# Editing a minibinder against a bacterial DUF6194 protein

The target was a bacterial DUF6194 domain-containing protein.

Target sequence: MTEDEIRRLLSGSPSVQVQVATCGDGSPEMAWGDTFFFTRDEHGMARKMPFATIVTKDYRGFDMASKLDRGGLFRLNIELGREAFTELFGFAPRELEKRRGDIDYAALDIWFPHPIYGAQGWSSIINPSSASAERAKALLALARERSLKRGG

Starting binder: VFFFSKYEGGKVKFYINENGEVKEYTKEEFKEKYKEYLKKNFKPTEEILKEVDDFVDDPEQAQMALLFFIYIVNRLK

The predicted pose of the binder on its target:
């Protein structure tokens, strides 16, 4: 899957706002080129928290575990919540701290807990292959629906 | 400038990256610098400034300061 394919997939839903951080929109330069996916409320306004993101670079001092600066890489991040996170990884988000030593956050096409937000039920995959595409689409749809039901 | 947070050692810690230099700030310092940045670069309403205080004061939300910053920027367009 490519970044553009993911953006097109989610842009097909009128309940989703796709936001690419750009120069001149006030977003920090570090975030330029990254994508943020929000659900809309009943008034058509983006909710406070995205349900998925695409990041394309390391964020110094914050999020560097995936070594995205290697070139040609992006990390798709999805807020799964407790149940789907547990089903995917075999442990609950609150149990992540004792498991961190077993996780390779730089692996390609492998699902892993989000390096920063894993304890909040976020998952990640770097450059998902065609073999991972069905799972990625299903988890993105689940996260979108979860966001719509929670109000953001 | 890049405002972010991390959950470490059982609490939320707040950081600002300025030109590659990362420094930790107290919760109150983080609020002040955040609002100062918004006032300098945008025209935030009092409602927006209150949302910053409420966000930083909420332990569950404060862990995700980067995502909140993107949201706030979107509100100020």
């Amino acid at each position: 899957m490519t970044e553009d394919e993911i953006r097109r997939l989610l842009s097909g839903s009128p309940s989703v706002q796709v936001q690419v951080a750009t120069c001149g929109d006030g977003s920090p330069e570090m975030a330029w080129g990254d994508t943020f996916f929000f659900t809309r409320d009943e008034h058509g306004m983006a909710r406070k928290m995205p349900f998925a993101t695409i990041v394309t670079k390391d964020y110094r001092g914050f999020d560097m575990a995936s070594k995205l600066d290697r070139g040609g890489l992006f990390r798709l991040n999805i807020e799964l919540g407790r149940e789907a996170f547990t089903e995917l990884f075999g442990f609950a988000p609150r149990e992540l701290e004792k498991r961190r030593g077993d996780i390779d956050y730089a692996a390609l096409d492998i699902w892993f807990p989000h390096p920063i937000y894993g304890a909040q039920g976020w998952s990640s995959i770097i450059n998902p292959s065609s073999a991972s595409a069905e799972r990625a689409k299903a988890l993105l749809a689940l996260a979108r629906e979860r966001s719509l039901k929670r109000g953001g | 400038v890049f405002f972010f947070s991390k959950y470490e050692g059982g609490k939320v810690k707040f950081y600002i990256n300025e030109n590659g230099e990362v420094k930790e700030y107290t919760k109150e310092e983080f609020k002040e610098k955040y609002k100062e940045y918004l006032k300098k670069n945008f025209k935030p309403t009092e409602e927006i400034l209150k949302e910053v205080d409420d966000f930083v004061d909420d332990p569950e939300q404060a862990q995700m300061a980067l995502l909140f910053f993107i949201y706030i920027v979107n509100r100020l367009k």

Every structure and binding effect described here was computed rather than measured.

## Helix 3 and the binder's strands

Round 1 combined E51A, L67K and Y71R in the binder, and predicted binding was greatly reduced. Originally, E51 formed a salt bridge with target K48, L67 rested against target F36, P50 and Y117, and Y71 lay along target R47 and K48. The variant could not be placed reliably. Burying a lysine among hydrophobic residues and adding positive charge near basic ones were both plausible penalties. The starting design remained the running best.

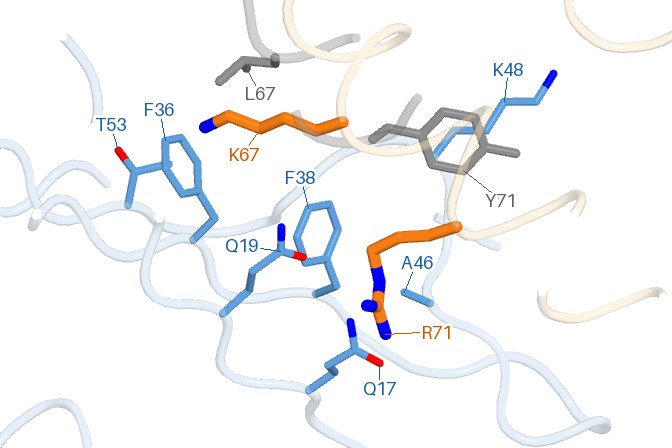
L67K and Y71R laid onto the earlier pose near target F36, F38 and K48, with old side chains gray, new ones orange and target residues blue. In every panel, a dashed line is a polar contact in that particular model; the text counts only contacts that most of the models share.

In round 2, F2K, N17L and F68K were predicted to be strongly deleterious. F2 had contacted target P28 and Y59, N17 had hydrogen-bonded to the backbone of target R60, and F68 had touched target M49. No dependable complex emerged. Lysine lacks a flat ring and leucine's side chain cannot form hydrogen bonds, so any of the edits could have contributed.

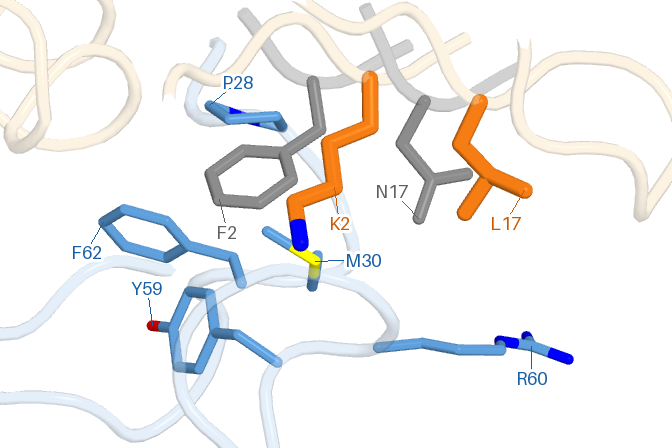
F2K and N17L beside target P28, Y59 and R60.

Round 3 introduced S5A, E32K and L67F, leaving predicted binding essentially unchanged. Binder position 5 still only grazed target F62, and position 32 made no lasting contact. F67 kept the leucine's partners and also reached target M49, T53 and W122, but binder K6 and L66 lost their packing against target F62. Gains and losses may have cancelled, and the edits were not kept.

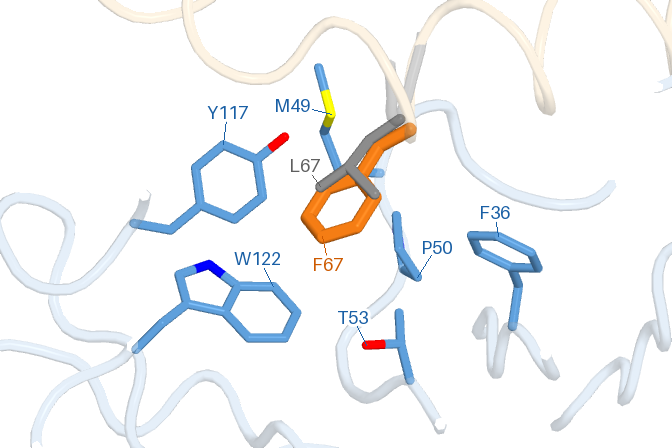
L67F among target F36, M49, P50, Y117 and W122.

F2H, alone in round 4, was predicted to be deleterious. The histidine touched target M30 in place of P28 and Y59. Its smaller, more polar ring probably suited this nonpolar surface less well than phenylalanine did.

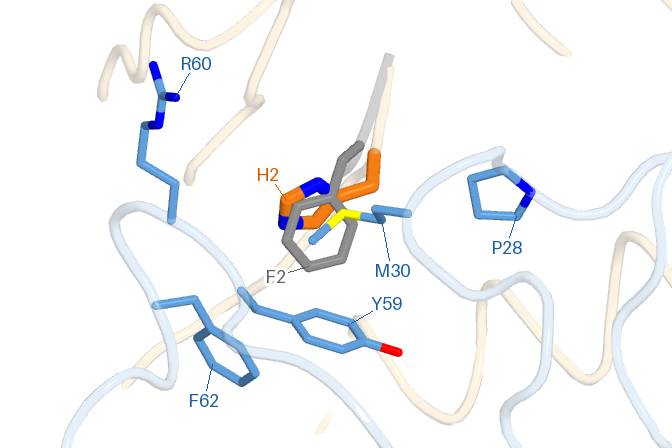
F2H near target P28, M30 and Y59.

With V1D, S5R and Y71Q in round 5, predicted binding was sharply reduced. V1 and S5 had only brushed target P28 and F62, respectively, whereas Y71 had leaned on target R47 and K48. Aromatic rings pack well along such long side chains, so losing the tyrosine may have mattered, but without a trustworthy pose the cause remained open.

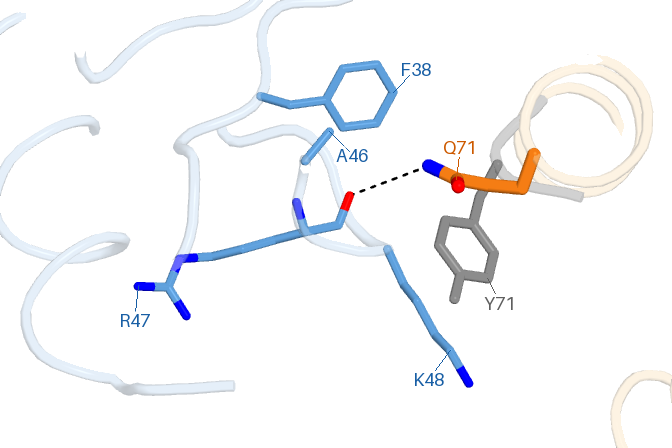
Y71Q beside target F38, R47 and K48.

Round 6 brought together Y34F, L66K and F69L, a set predicted to be deleterious. Y34 had no stable contact, L66 had met target Y59 and F62, and F69 had covered target P28. The variant's placement was uncertain, and the loss could not be assigned to any one edit.

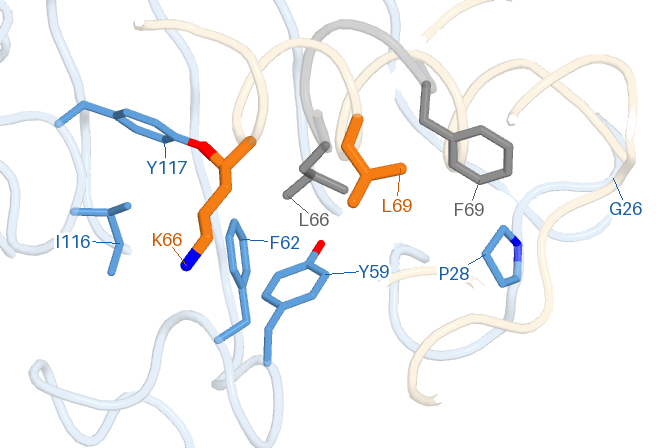
L66K and F69L with target P28, Y59 and F62.

## Helix 3 and the neighbouring loops

Predicted binding was reduced by F42D, Q63F and Y71F in round 7. D42 gave up the contact with target G26. F63 lay against target Y117 and Q120 but lacked the glutamine's hydrogen bond, while F71 kept target K48 and lost R47. The new aromatic contact apparently did not make up for the other changes.

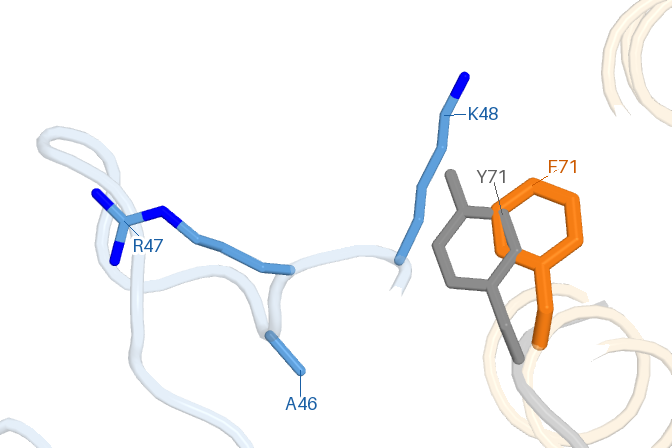
Y71F next to target A46, R47 and K48.

Round 8 tested L67I, which was predicted to be deleterious. Isoleucine retained target P50 and Y117 but exchanged F36 for M49, and binder M64 picked up target W122. Both leucine and phenylalanine had reached target F36, suggesting that shape mattered here as well as hydrophobicity. Isoleucine branches closer to the backbone and is also less favorable in a helix than leucine.

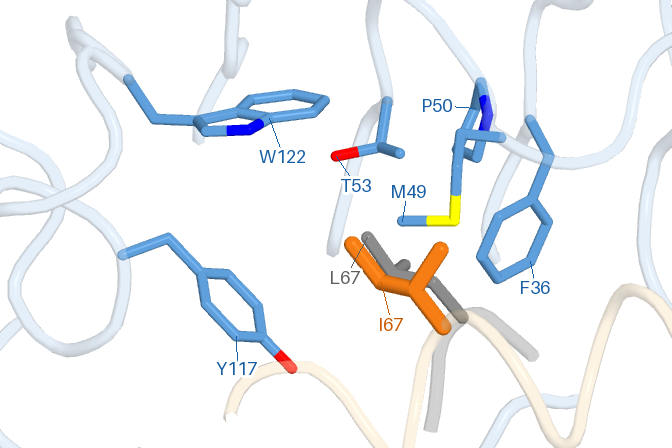
L67I among target F36, M49, P50 and Y117.

In round 9, I70S and V73N reduced predicted binding. S70 still touched target F36, while N73 replaced packing against target G26 and S27 with a hydrogen bond to S27. Binder Y37 gained a hydrogen bond to the backbone of target G26, but binder L67 lost target F36. Polar groups must shed water to pair up, so the new bonds may not have repaid the lost hydrophobic surface.

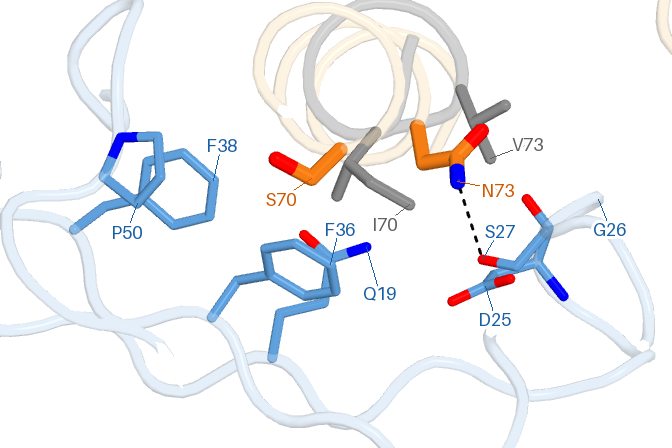
I70S and V73N near target G26, S27 and F36.

## The loop leading into helix 3

M64F, the only edit of round 10, was predicted to be strongly beneficial. Methionine had contacted target Y117, whereas phenylalanine spanned target M49, Y117 and Q120. Binder F68 also reached target K48, and the backbone of binder I70 hydrogen-bonded to target Q19. A broad, rigid ring probably filled this site better than a flexible chain. The variant became the running best.

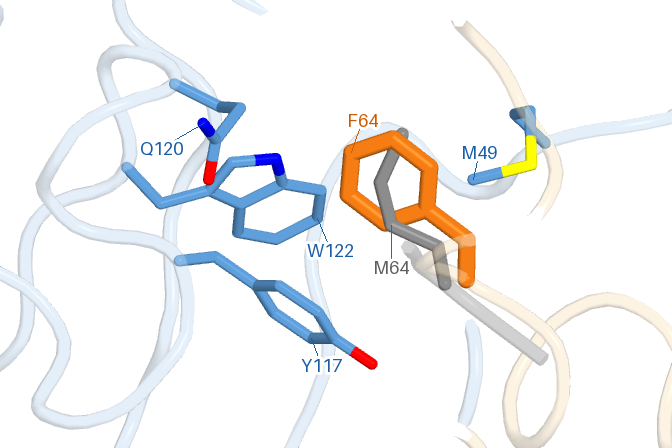
M64F with target M49, Y117, Q120 and W122.

Round 11 added Q61F and Q63P, and predicted binding was improved. Where Q61 had only skimmed target K48, F61 settled against both K48 and M49. P63 touched target Q120 more lightly than glutamine had, and binder F64 gained target W122, although binder F68 lost target K48. Extra nonpolar packing, a loop stiffened by proline, or both could have been responsible. Both edits were carried forward.

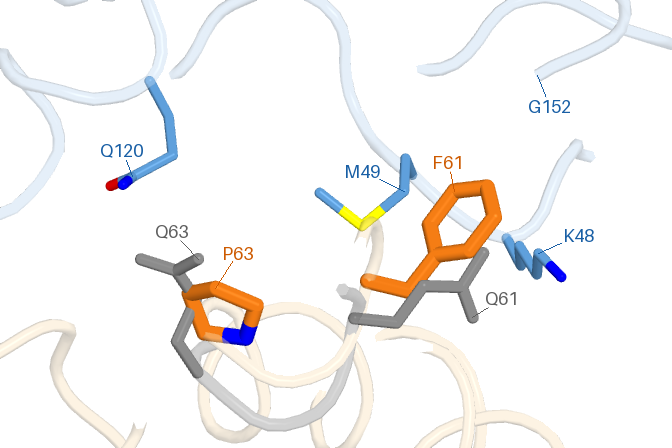
Q61F and Q63P near target K48, M49 and Q120.

N17M, F42V and F64R followed in round 12 and were predicted to be highly deleterious. M17 made firmer contact with target M30, while V42 nearly let go of target G26. R64 still reached target M49, Y117 and W122 but lost Q120. A charge in that largely hydrophobic site was a likely cost, though it was not tested alone. The running best was retained.

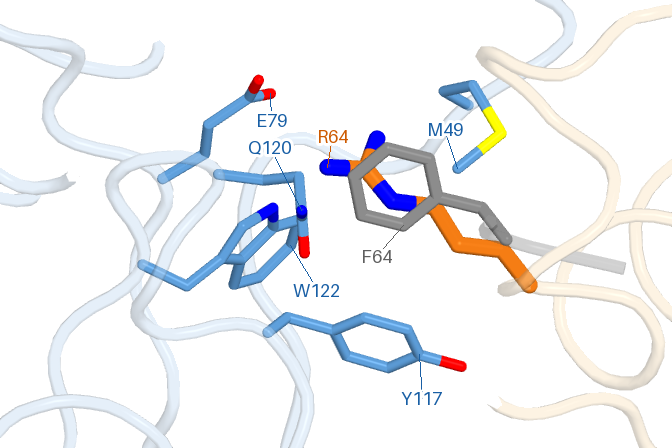
F64R among target M49, Y117, Q120 and W122.

## Strand 1 and the face of helix 3

In round 13, L66K by itself was predicted to be neutral. Lysine preserved the contacts with target Y59 and F62, added F36 and hydrogen-bonded to Y59, while binder K6 lost its bond to the backbone of target F62. The lysine's hydrocarbon stem presumably stood in for leucine while its tip found a polar partner. The edit was not adopted.

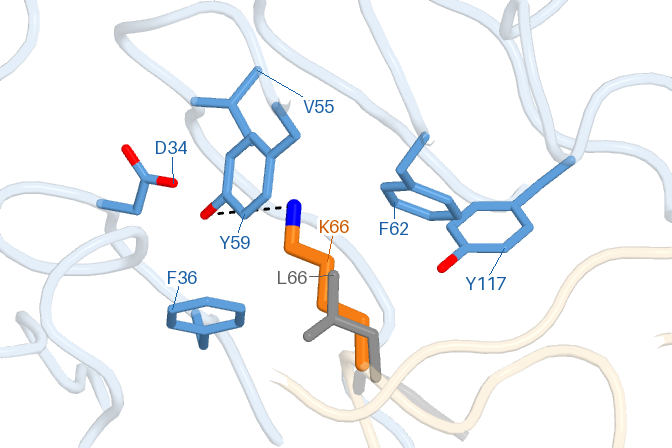
L66K beside target F36, Y59 and F62.

Predicted binding was greatly reduced in round 14 by F2Y, F4I and F55N. In the running best, F2 sat against target P28 and M30, F4 covered target G61 and F62, and F55 lightly touched target M49. No reliable arrangement was found for the variant. Disturbed aromatic packing along strand 1 was one possible cause, and a change in the binder's fold another.

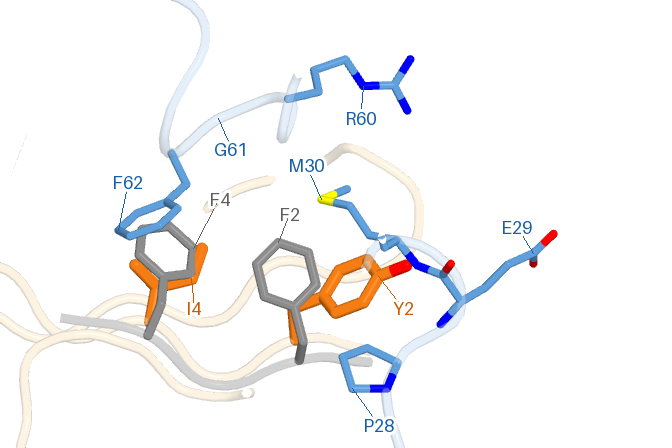
F2Y and F4I laid onto the earlier pose near target P28, M30, G61 and F62.

Round 15 paired F68A with I70V, and the pair was predicted to be strongly deleterious. Binder position 68 had no persistent target contact before or after. V70 still met target F36 but lost the backbone hydrogen bond to target Q19, which bonded to binder N74 instead. Binder K6 also lost its bond to target F62. These modest shifts did not explain so large an effect, and the smaller side chains may have left helix 3 poorly supported.

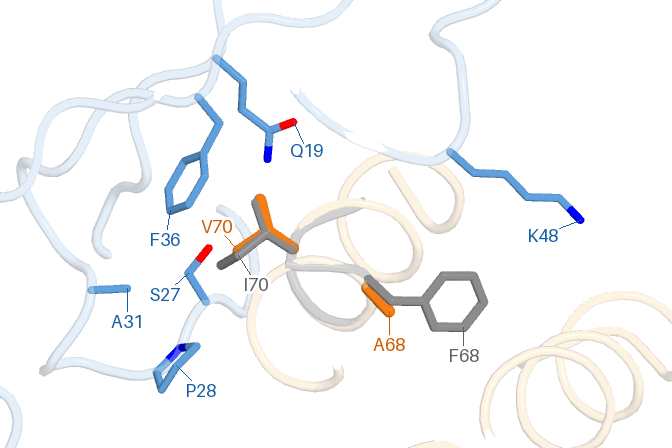
F68A and I70V with target Q19, P28, F36 and K48.

After F4M in round 16, predicted binding was about unchanged. Methionine kept target F62 while losing G61, so a flexible hydrophobic chain seemed able to do much of the ring's job. The running best kept F4.

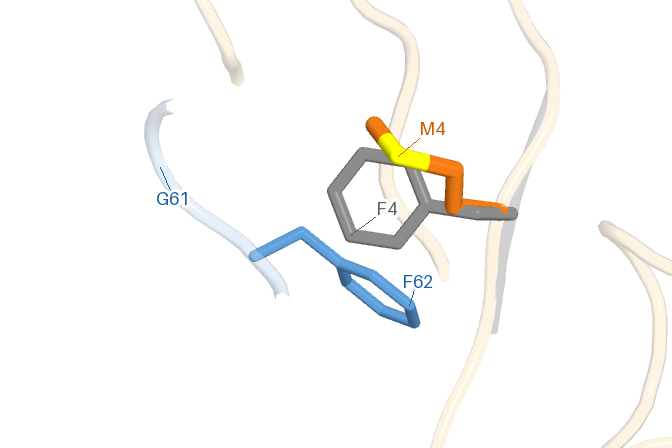
F4M beside target G61 and F62.

The single edit S5Y in round 17 was predicted to be severely deleterious. Serine had made only glancing contact with target F62, and the variant had no credible bound position. Since alanine had been tolerated here in round 3, tyrosine's bulk may have disrupted the packing around strand 1.

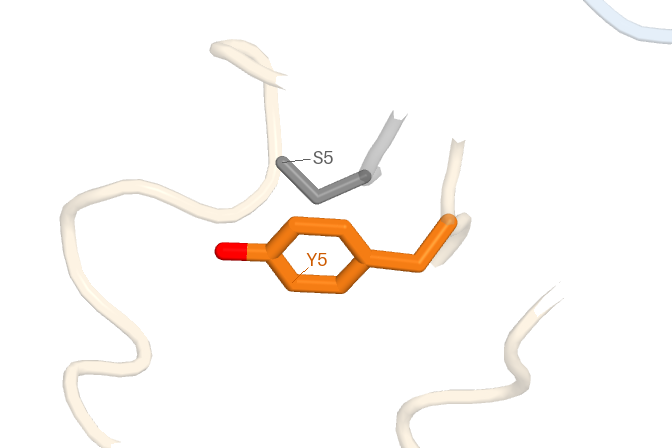
S5Y, with no target residue close enough to be drawn.

Round 18 combined Y34F, F69L and N74R, which were predicted to be beneficial. F34, like the tyrosine, made no lasting target contact, and L69 maintained the contact with target P28. R74 kept the asparagine's packing against target Q19 and added a salt bridge to target D25. That charge pairing was the most visible explanation, although no variant isolated it. All three edits were kept.

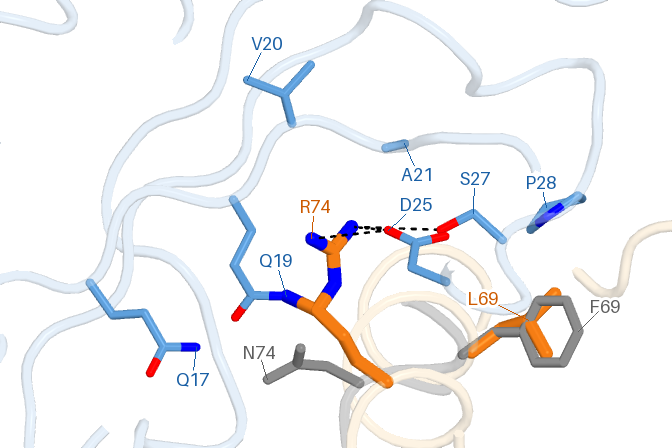
N74R and F69L near target Q19, D25 and P28.

## The interface as a whole

The round 18 design was the best overall. It carried Y34F, Q61F, Q63P, M64F, F69L and N74R, its interface was modelled with confidence, and its predicted binding was greatly improved over the start.

Final binder: VFFFSKYEGGKVKFYINENGEVKEYTKEEFKEKFKEYLKKNFKPTEEILKEVDDFVDDPEFAPFALLFLIYIVRRLK

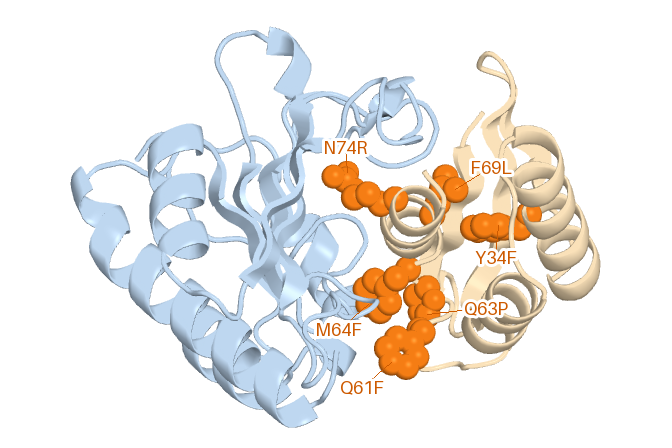
The final complex, with the target pale blue, the binder pale orange and side chains that differ from the start as orange spheres.

The predictions favored a binder that covered the target's hydrophobic surface around F36, M49, P50, Y117 and W122. Phenylalanine at binder position 64 had the clearest support, followed by F61 and P63 as a pair. Binder position 67 suited leucine or phenylalanine better than isoleucine. F68, I70 and Y71 appeared worth keeping, though they were only edited alongside other positions.

Around this center, the predictions favored phenylalanine over histidine at binder position 2, a hydrophobic side chain at 4 against target F62, and a small residue at 5. Positive charge was accommodated where it had a partner, as with binder R74 at target D25 or K66 at target Y59. The changes to avoid, on this computed evidence, were bulk at binder position 5 and, less certainly, charges at 64 or 67 and smaller or polar side chains at 68 and 70.